# Fitting a nanobody to a YlxR domain-containing protein

A surface that mixes leucines, prolines and alanines with charged lysines poses a problem of both shape and solvation. A binder must fit the nonpolar groups closely while compensating any polar group it takes out of water. The site considered here, on a YlxR domain-containing protein from Calidithermus, is such a surface. All structures and binding effects described below are computed, not measured in a laboratory.

Target sequence: MKPKHVPERMCVACRRRRPKRELLRIVLTSEGPVIDPTGKKPGRGAYVCPDEAECWAEKKLRRFAGAKAATLSQALFTLLGPAVSEKPSS

Starting nanobody: DVQLVESGGGLVQAGGSLGLSCAASGTISIIFNMGWYRQAPGKQREMVATSYILGITNYADSAKGRFTISRDNAKNTVYLQMNSLKPEDTAVYYCNYLDGLSVERIPNYWGQGTQVTVSS

Predicted starting complex, target first:
């Protein structure tokens, strides 16, 4: 296999490496965590799997989000939907 | 501030079809869910279909195979195509918009609702 340049990042919750485009970037700001789907928001961030609800558990987010982990967890469940999503049907 | 305008409701015979649309205007985030909920008399409002921020969709079991949600991000509009309608689908259908820009505040906006009535 000849490797292509595919930027990878590690999910902060499950620690698996995945292509960056498959992960959702979260940036901690002074006003709290912010979802950054374009990856262009300045600042330090972390990546989470957007397709694995186990990665949205408060416990697994605590190292990254600290006191905001519960809030981030609830937001991810609200905004991303079910852990195992069905593909849209035509 | 976000305003939601639903259209497409009405009276239809069982087995028929109806298309709903909901246009969002105002201060629209690039990160938002839109979806459809319904409330029949004497029942709690329930999710029918949701279009999530990354393009994933989810349907209530009662809607699977019959209803299709779609969205046009250029127009900030969500649609619900309802086929094979049954009398139990009779309800007020509400559009929902959920602004995901800040996880600390996830503002939740509702339309005024559009009546769907399915006669037997």
């Amino acid at each position: 296999m000849k490797p292509k340049h595919v930027p990878e990042r590690m999910c902060v919750a499950c620690r698996r490496r995945r292509p960056k485009r498959e992960l959702l970037r979260i940036v901690l700001t002074s006003e709290g965590p912010v979802i950054d789907p374009t990856g262009k928001k300045p600042g330090r961030g972390a990546y989470v799997c957007p397709d694995e609800a186990e990665c949205w558990a408060e416990k697994k987010l605590r190292r990254f989000a600290g006191a905001k982990a519960a809030t981030l967890s609830q937001a991810l469940f609200t905004l991303l939907g079910p852990a195992v999503s069905e593909k849209p049907s035509s | 501030d976000v305003q939601l305008v639903e259209s497409g409701g009405g009276l239809v015979q069982a087995g028929g079809s109806l298309g709903l649309s909901c246009a969002a205007s105002g201060t629209i985030s690039i990160i938002f869910n839109m979806g459809w909920y319904r409330q029949a008399p004497g029942k709690q409002r329930e999710m029918v279909a949701t279009s999530y921020i990354l393009g994933i969709t989810n349907y209530a079991d009662s809607a699977k195979g019959r209803f299709t949600i779609s969205r046009d991000n250029a127009k900030n509009t969500v649609y619900l195509q309802m086929n094979s309608l049954k009398p139990e689908d009779t309800a007020v259908y509400y559009c929902n918009y959920l602004d995901g820009l800040s996880v600390e505040r996830i503002p939740n906006y509702w339309g005024q609702g559009t009546q769907v009535t399915v006669s037997s």

Residues are numbered sequentially along each chain, not by an antibody scheme. Each trial is compared with the parent sequence, meaning the best design so far.

## The CDR1 and CDR3 loops near target Leu79

Trial 1 combines I31G/S102N/I106L. Binder Ile31 rests against target Ile35 and Pro37, Ser102 grazes target Pro33, and Ile106 lies on target Ala75 and Leu79. The predicted effect is negative. No reliable binding arrangement emerges, so although lost packing at position 31 is a plausible cause, no single change can be blamed.

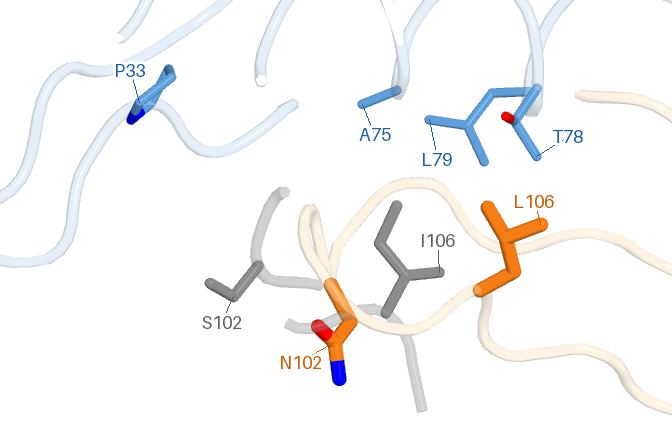
I106L and S102N near target Pro33, Ala75 and Leu79, with old side chains in gray, new ones in orange and target residues in blue. These views use one predicted model apiece and draw its polar contacts as dashes; a bond that most other predictions lack is treated as absent in the text.

Trial 2, N33Y, replaces an asparagine that touches target Leu79 and hydrogen-bonds to its backbone. Predicted affinity is lower. The variant cannot be placed with confidence, but the much longer tyrosine probably cannot reproduce that bond.

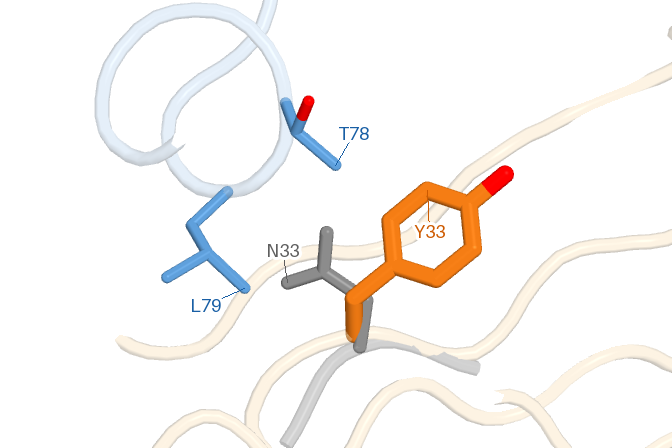
N33Y, laid onto the parent's pose, beside target Thr78 and Leu79.

## Across the three binding loops

Trial 3 introduces I31V/Y52F/V103I. Binder Ile31 contacts target Ile35 and Pro37, while Tyr52 covers target Leu79 through Pro82. Binder Val103 sits among target Pro33, Ile35, Leu72 and Ala75, sharing a backbone hydrogen bond with that proline. The modelled interaction gets stronger, and all three changes enter the parent sequence.

The nanobody shifts: its Val31 keeps the old contacts, Phe52 meets target Leu24, Leu79 and Leu80, and Ile103 loses the hydrogen bond but also reaches target Thr71. Fuller nonpolar packing may explain the gain, though this trial cannot apportion it.

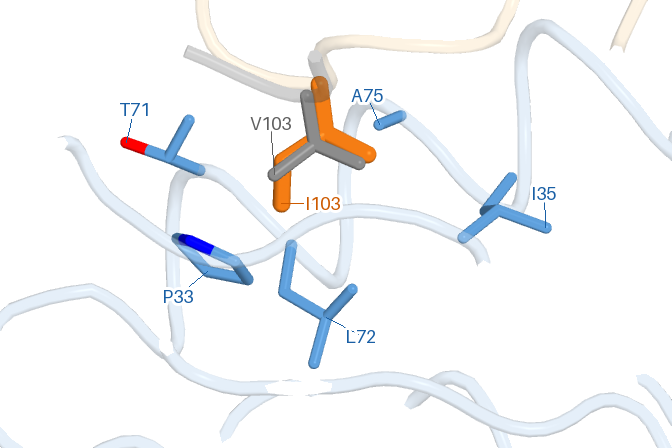
V103I among target Pro33, Ile35, Thr71, Leu72 and Ala75.

In trial 4, I30D/N58K, both old residues make only glancing contact, Ile30 with target Pro37 and Asn58 with target Leu80 through Pro82. The pair comes out ahead in the prediction and is carried forward. Binder Asp30 forms a salt bridge with target Lys41, while Lys58 hydrogen-bonds to the backbone of target Pro82 and touches Ala83. The pose shifts again, moving binder Phe52 onto target Pro82 and Ala83. Either polar contact, or the repositioning, could be responsible.

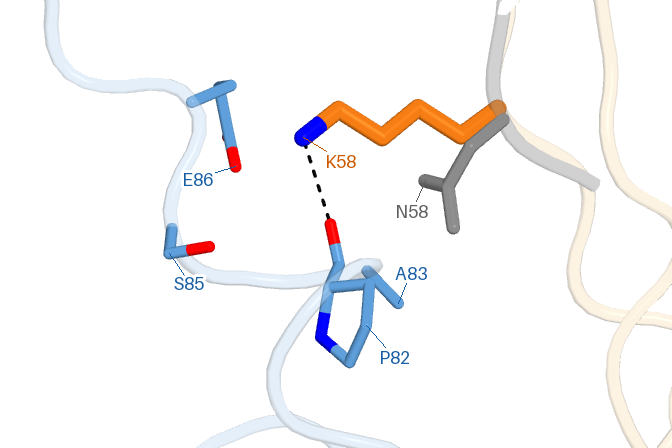
N58K near target Pro82, Ala83 and Ser85, with the old binder laid onto the new pose.

## CDR2 beside target Leu24 and Pro50

Trial 5 tests L54R, at a leucine nestled against target Leu24, Pro37 and Pro50. The modelled interaction gets weaker. Arginine gains hydrogen bonds to the backbone of target Arg21 and Leu23 but leaves Pro50. Those bonds may not repay the cost of drawing a charge out of water into a nonpolar patch.

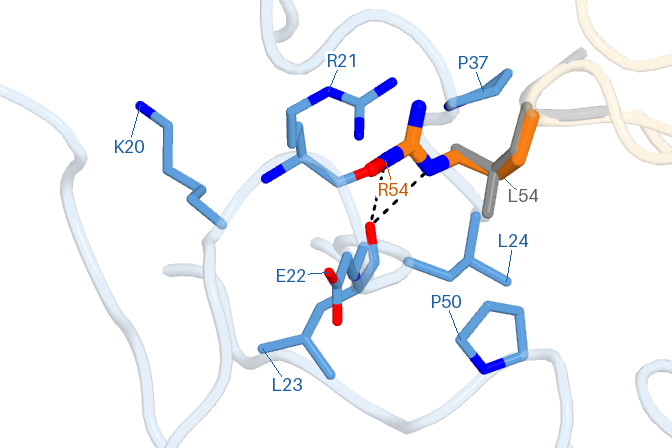
L54R with target Arg21, Leu23, Leu24, Pro37 and Pro50.

Trial 6 replaces the same leucine through L54W. Predicted affinity is much lower. Tryptophan trades target Pro37 for Leu80, and the nanobody moves, losing its Asp30 salt bridge and the contacts of its Phe52 with target Pro82 and Ala83. Together with the arginine result, this suggests that the position suits a nonpolar side chain of moderate size.

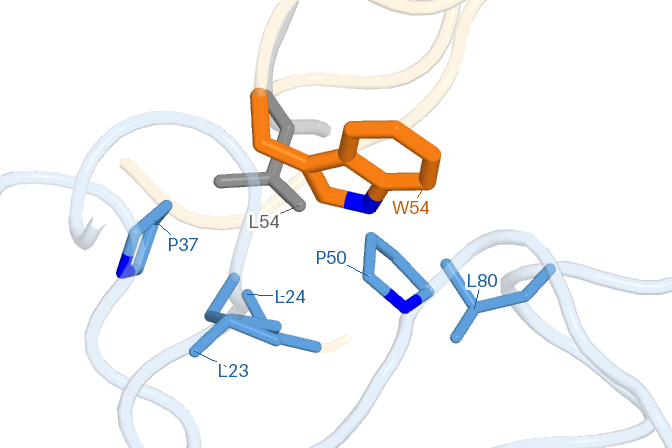
L54W with target Leu24, Pro37, Pro50 and Leu80.

## The CDR3 and CDR2 faces

Trial 7, G100V, adds a side chain where glycine only brushes target Leu79. The predicted effect is positive, and valine joins the parent sequence. It settles against target Leu79, as does binder Ile53. Better burial of that leucine seems to outweigh losses elsewhere, which include the binder's Asp30 salt bridge.

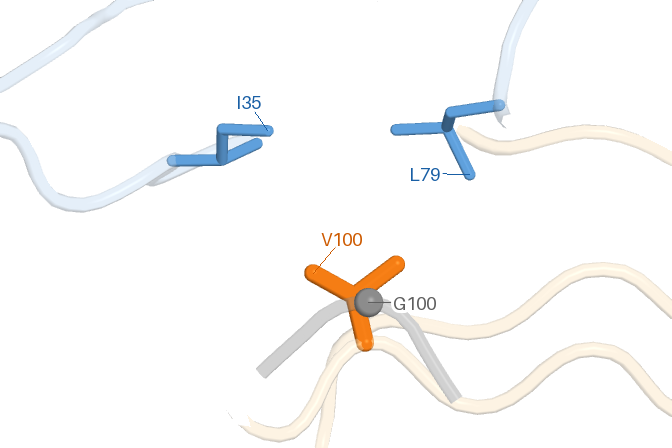
G100V beside target Ile35 and Leu79.

Trial 8 makes the change I56D, where isoleucine leans on target Pro50. The variant comes out far behind in the prediction and has no dependable pose. A proline ring offers nothing to compensate a carboxylate, which probably makes aspartate costly to bury here.

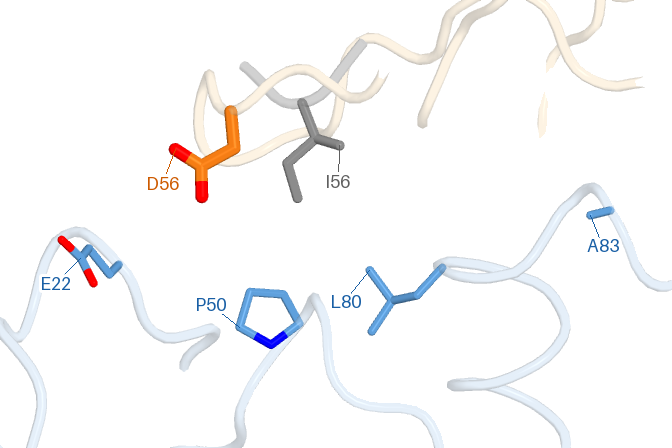
I56D near target Glu22, Pro50, Leu80 and Ala83.

Trial 9 combines D30S/F52A/I103G. Binder Asp30 now only skims target Lys41, Phe52 covers target Pro82 and Ala83, and Ile103 occupies the pocket formed by target Pro33, Ile35, Thr71, Leu72 and Ala75. The modelled interaction gets much weaker. No convincing complex results, plausibly because two large nonpolar side chains are stripped away at once.

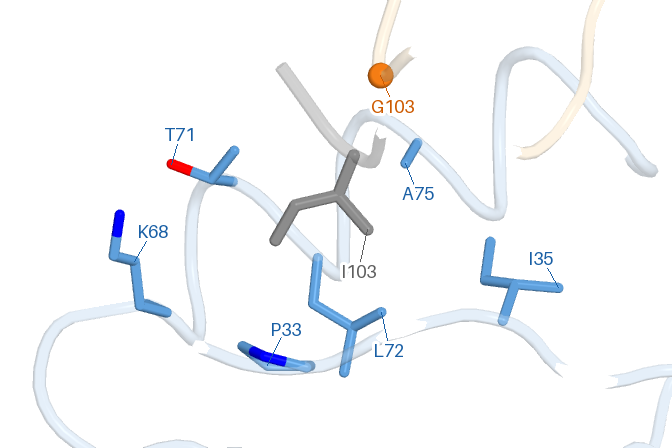
I103G, laid onto the parent's pose, among target Pro33, Ile35, Thr71, Leu72 and Ala75.

Trial 10, F52K/I53N/I103Q, alters the same phenylalanine and pocket residue along with binder Ile53, which touches target Leu24, Pro37, Leu79 and Leu80. The predicted effect is strongly negative, and the binding geometry is uncertain. These replacements retain considerable bulk, suggesting that size without nonpolar character is not enough.

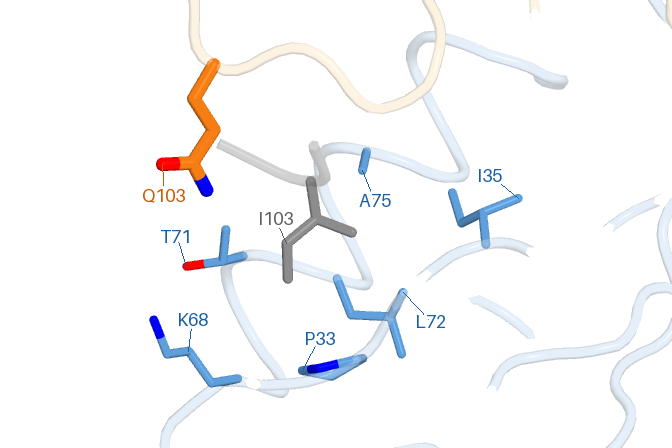
I103Q, laid onto the parent's pose, with target Pro33, Ile35, Leu72 and Ala75.

## Around target Leu79

Trial 11 applies N33I to the asparagine bonded to the backbone of target Leu79. Predicted affinity is lower. Isoleucine packs against that leucine, but its side chain cannot form a hydrogen bond. With tyrosine also disfavored, a short polar side chain appears best suited to this spot.

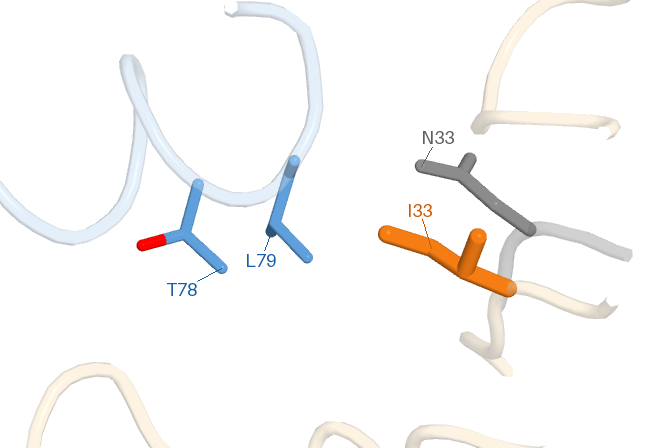
N33I beside target Thr78 and Leu79.

Trial 12, L101P, concerns a residue with no persistent target contact. Predicted affinity is essentially unchanged, so the parent sequence stays. Proline likewise makes no lasting contact, and gains in CDR1 may offset the packing that binder Leu98 and Val100 lose on target Leu79.

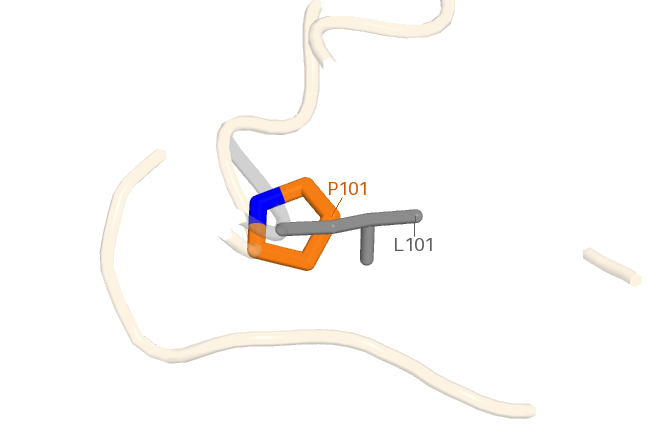
L101P, with no target residue close enough to be drawn.

## Along the target from Lys68 to Ala83

Trial 13 pairs F52S/I106A, replacing the ring on target Pro82 and Ala83 and the isoleucine on target Ala75. It falls far behind in the prediction, without a trustworthy pose. Both changes remove nonpolar surface, a likely cause, but their shares cannot be separated.

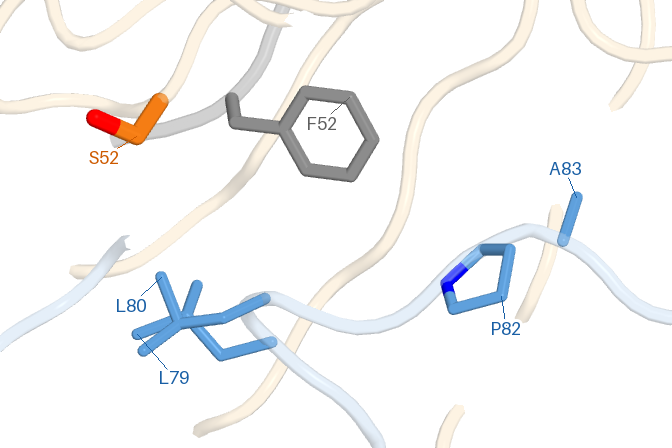
F52S near target Leu79, Leu80, Pro82 and Ala83.

Trial 14 is E104D/I106R. Binder Glu104 forms a salt bridge with target Lys68 and touches Thr71, while binder Ile106 meets target Ala75. Predicted affinity is much lower. The new contacts are unresolved, but a shorter acid may reach less well, and arginine puts a bulky charge where nonpolar packing was.

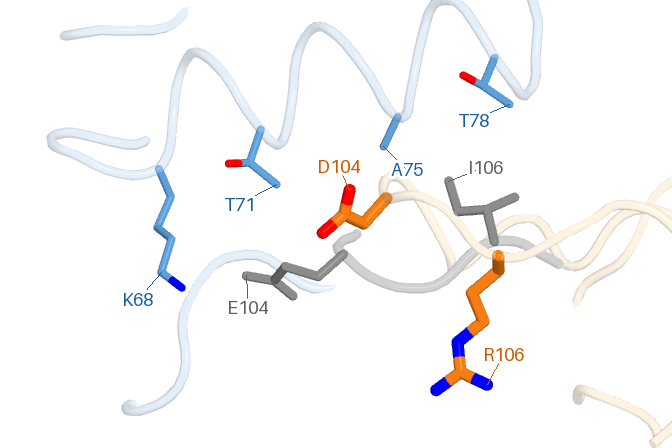
I106R and E104D, laid onto the parent's pose, near target Lys68, Thr71, Ala75 and Thr78.

Trial 15, I103V, restores the starting residue in the pocket between the target's Pro33 and Ile35 and its neighboring helix. The modelled interaction gets weaker. Valine keeps the other pocket contacts but no longer reaches target Leu72. Made alone, this change suggests that isoleucine's extra carbon fills useful space.

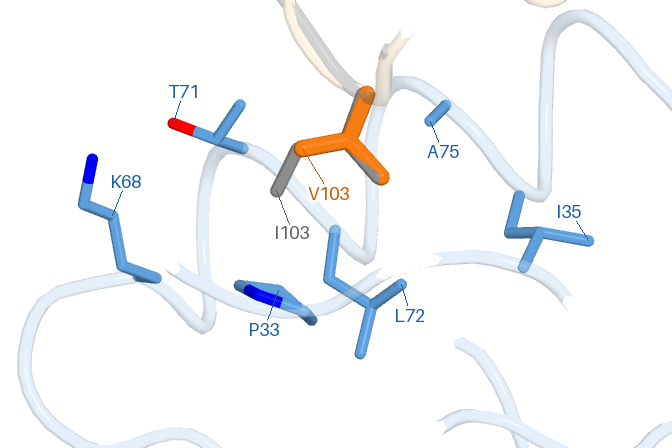
I103V among target Pro33, Ile35, Thr71, Leu72 and Ala75.

Trial 16, K58R/E104D, preserves the charges of the lysine on target Ala83 and the glutamate on target Lys68 and Thr71. The predicted effect is negative. Arginine adds a hydrogen bond to the backbone of target Ala83, and aspartate keeps the salt bridge but loses target Thr71. The binder's Asp30 salt bridge also returns, so the contacts do not clearly explain the result.

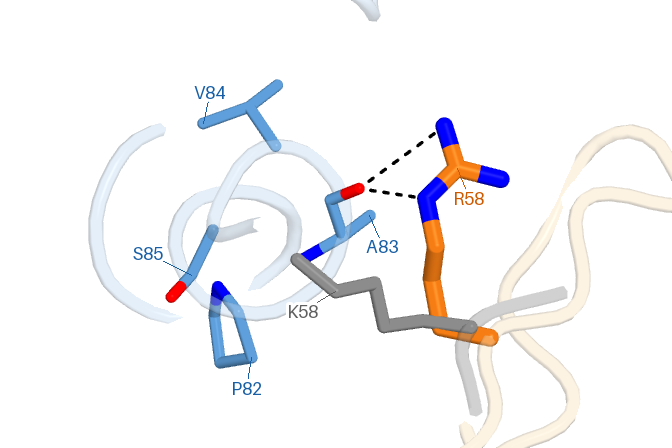
K58R beside target Pro82, Ala83, Val84 and Ser85.

Trial 17 changes only that glutamate, the partner of target Lys68, through E104T. The variant comes out far behind in the prediction and cannot be positioned reliably. Threonine is short and uncharged, so loss of the salt bridge is the likely reason.

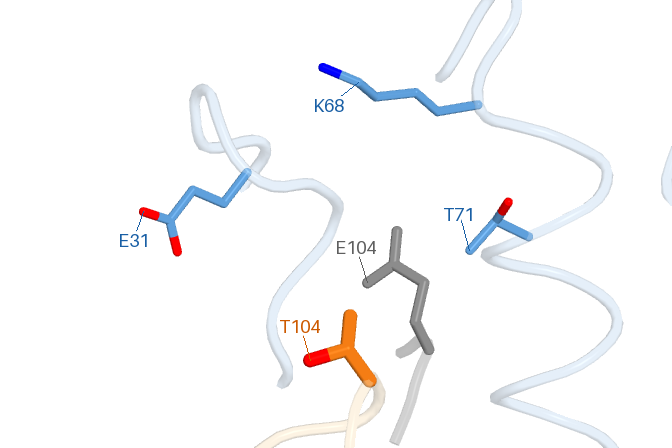
E104T near target Glu31, Lys68 and Thr71.

## The nonpolar patches under CDR2 and CDR3

Trial 18 combines L54W/V100T/I103W. Binder Leu54 contacts target Leu24, Pro37 and Pro50, Val100 covers target Leu79, and Ile103 fills the pocket by target Leu72. The modelled interaction gets much weaker, with no clear pose. Tryptophan at position 54 is already unfavorable alone, and crowding at 103 or polarity at 100 may add to the penalty.

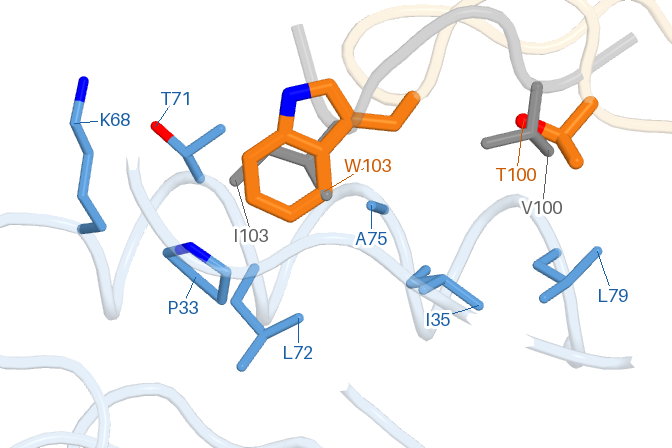
I103W and V100T with target Pro33, Ile35, Leu72, Ala75 and Leu79.

Trial 19, F52N/I103V, replaces the ring over target Pro82 and Ala83 and the same pocket isoleucine. Predicted affinity is lower. Asparagine merely grazes target Leu80, and valine misses target Pro33 and Leu72. The nanobody shifts, bringing its Phe32 into contact but breaking its Asn33 hydrogen bond. Since I103V is unfavorable by itself, the contribution of F52N remains unclear.

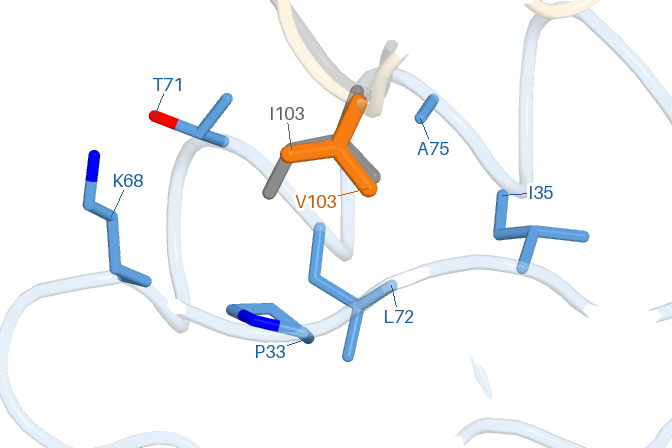
I103V with target Pro33, Ile35, Lys68, Thr71, Leu72 and Ala75.

## The whole interface

The best design is the one from trial 7, carrying I30D/I31V/Y52F/N58K/G100V/V103I. Its predicted affinity is much higher than that of the starting nanobody, and its interface is modelled with confidence.

Final nanobody: DVQLVESGGGLVQAGGSLGLSCAASGTISDVFNMGWYRQAPGKQREMVATSFILGITKYADSAKGRFTISRDNAKNTVYLQMNSLKPEDTAVYYCNYLDVLSIERIPNYWGQGTQVTVSS

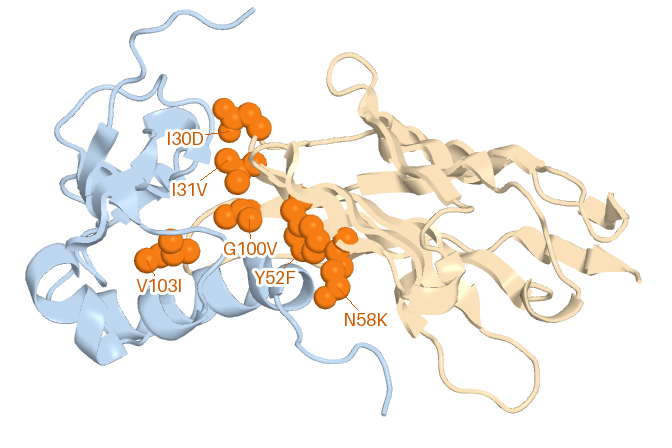
The final complex, with the target in pale blue, the binder in pale orange and the side chains that differ from the start as orange spheres.

The predictions favor medium-sized nonpolar side chains across most of this site. Single changes support binder Ile103 in the pocket reaching target Leu72, Val100 on target Leu79, Leu54 against target Leu24, Pro37 and Pro50, and Ile56 on target Pro50. Binder Phe52, Ile53 and Ile106 extend the packing, although their support comes only from combined changes, as does that for Asp30, Val31 and Lys58.

They also favor two well-placed polar residues on the binder: Asn33, bonded to the backbone of target Leu79, and Glu104, paired with target Lys68. Binder position 101, which has no steady partner, tolerates proline.

The changes to avoid, according to the predictions, are arginine or tryptophan at binder position 54, an acid at 56, a smaller side chain at 103, and loss of either polar anchor. Shrinking several packing residues or making them polar together is also disfavored. In these models, an added hydrogen bond is no assurance of a gain when it costs nonpolar fit.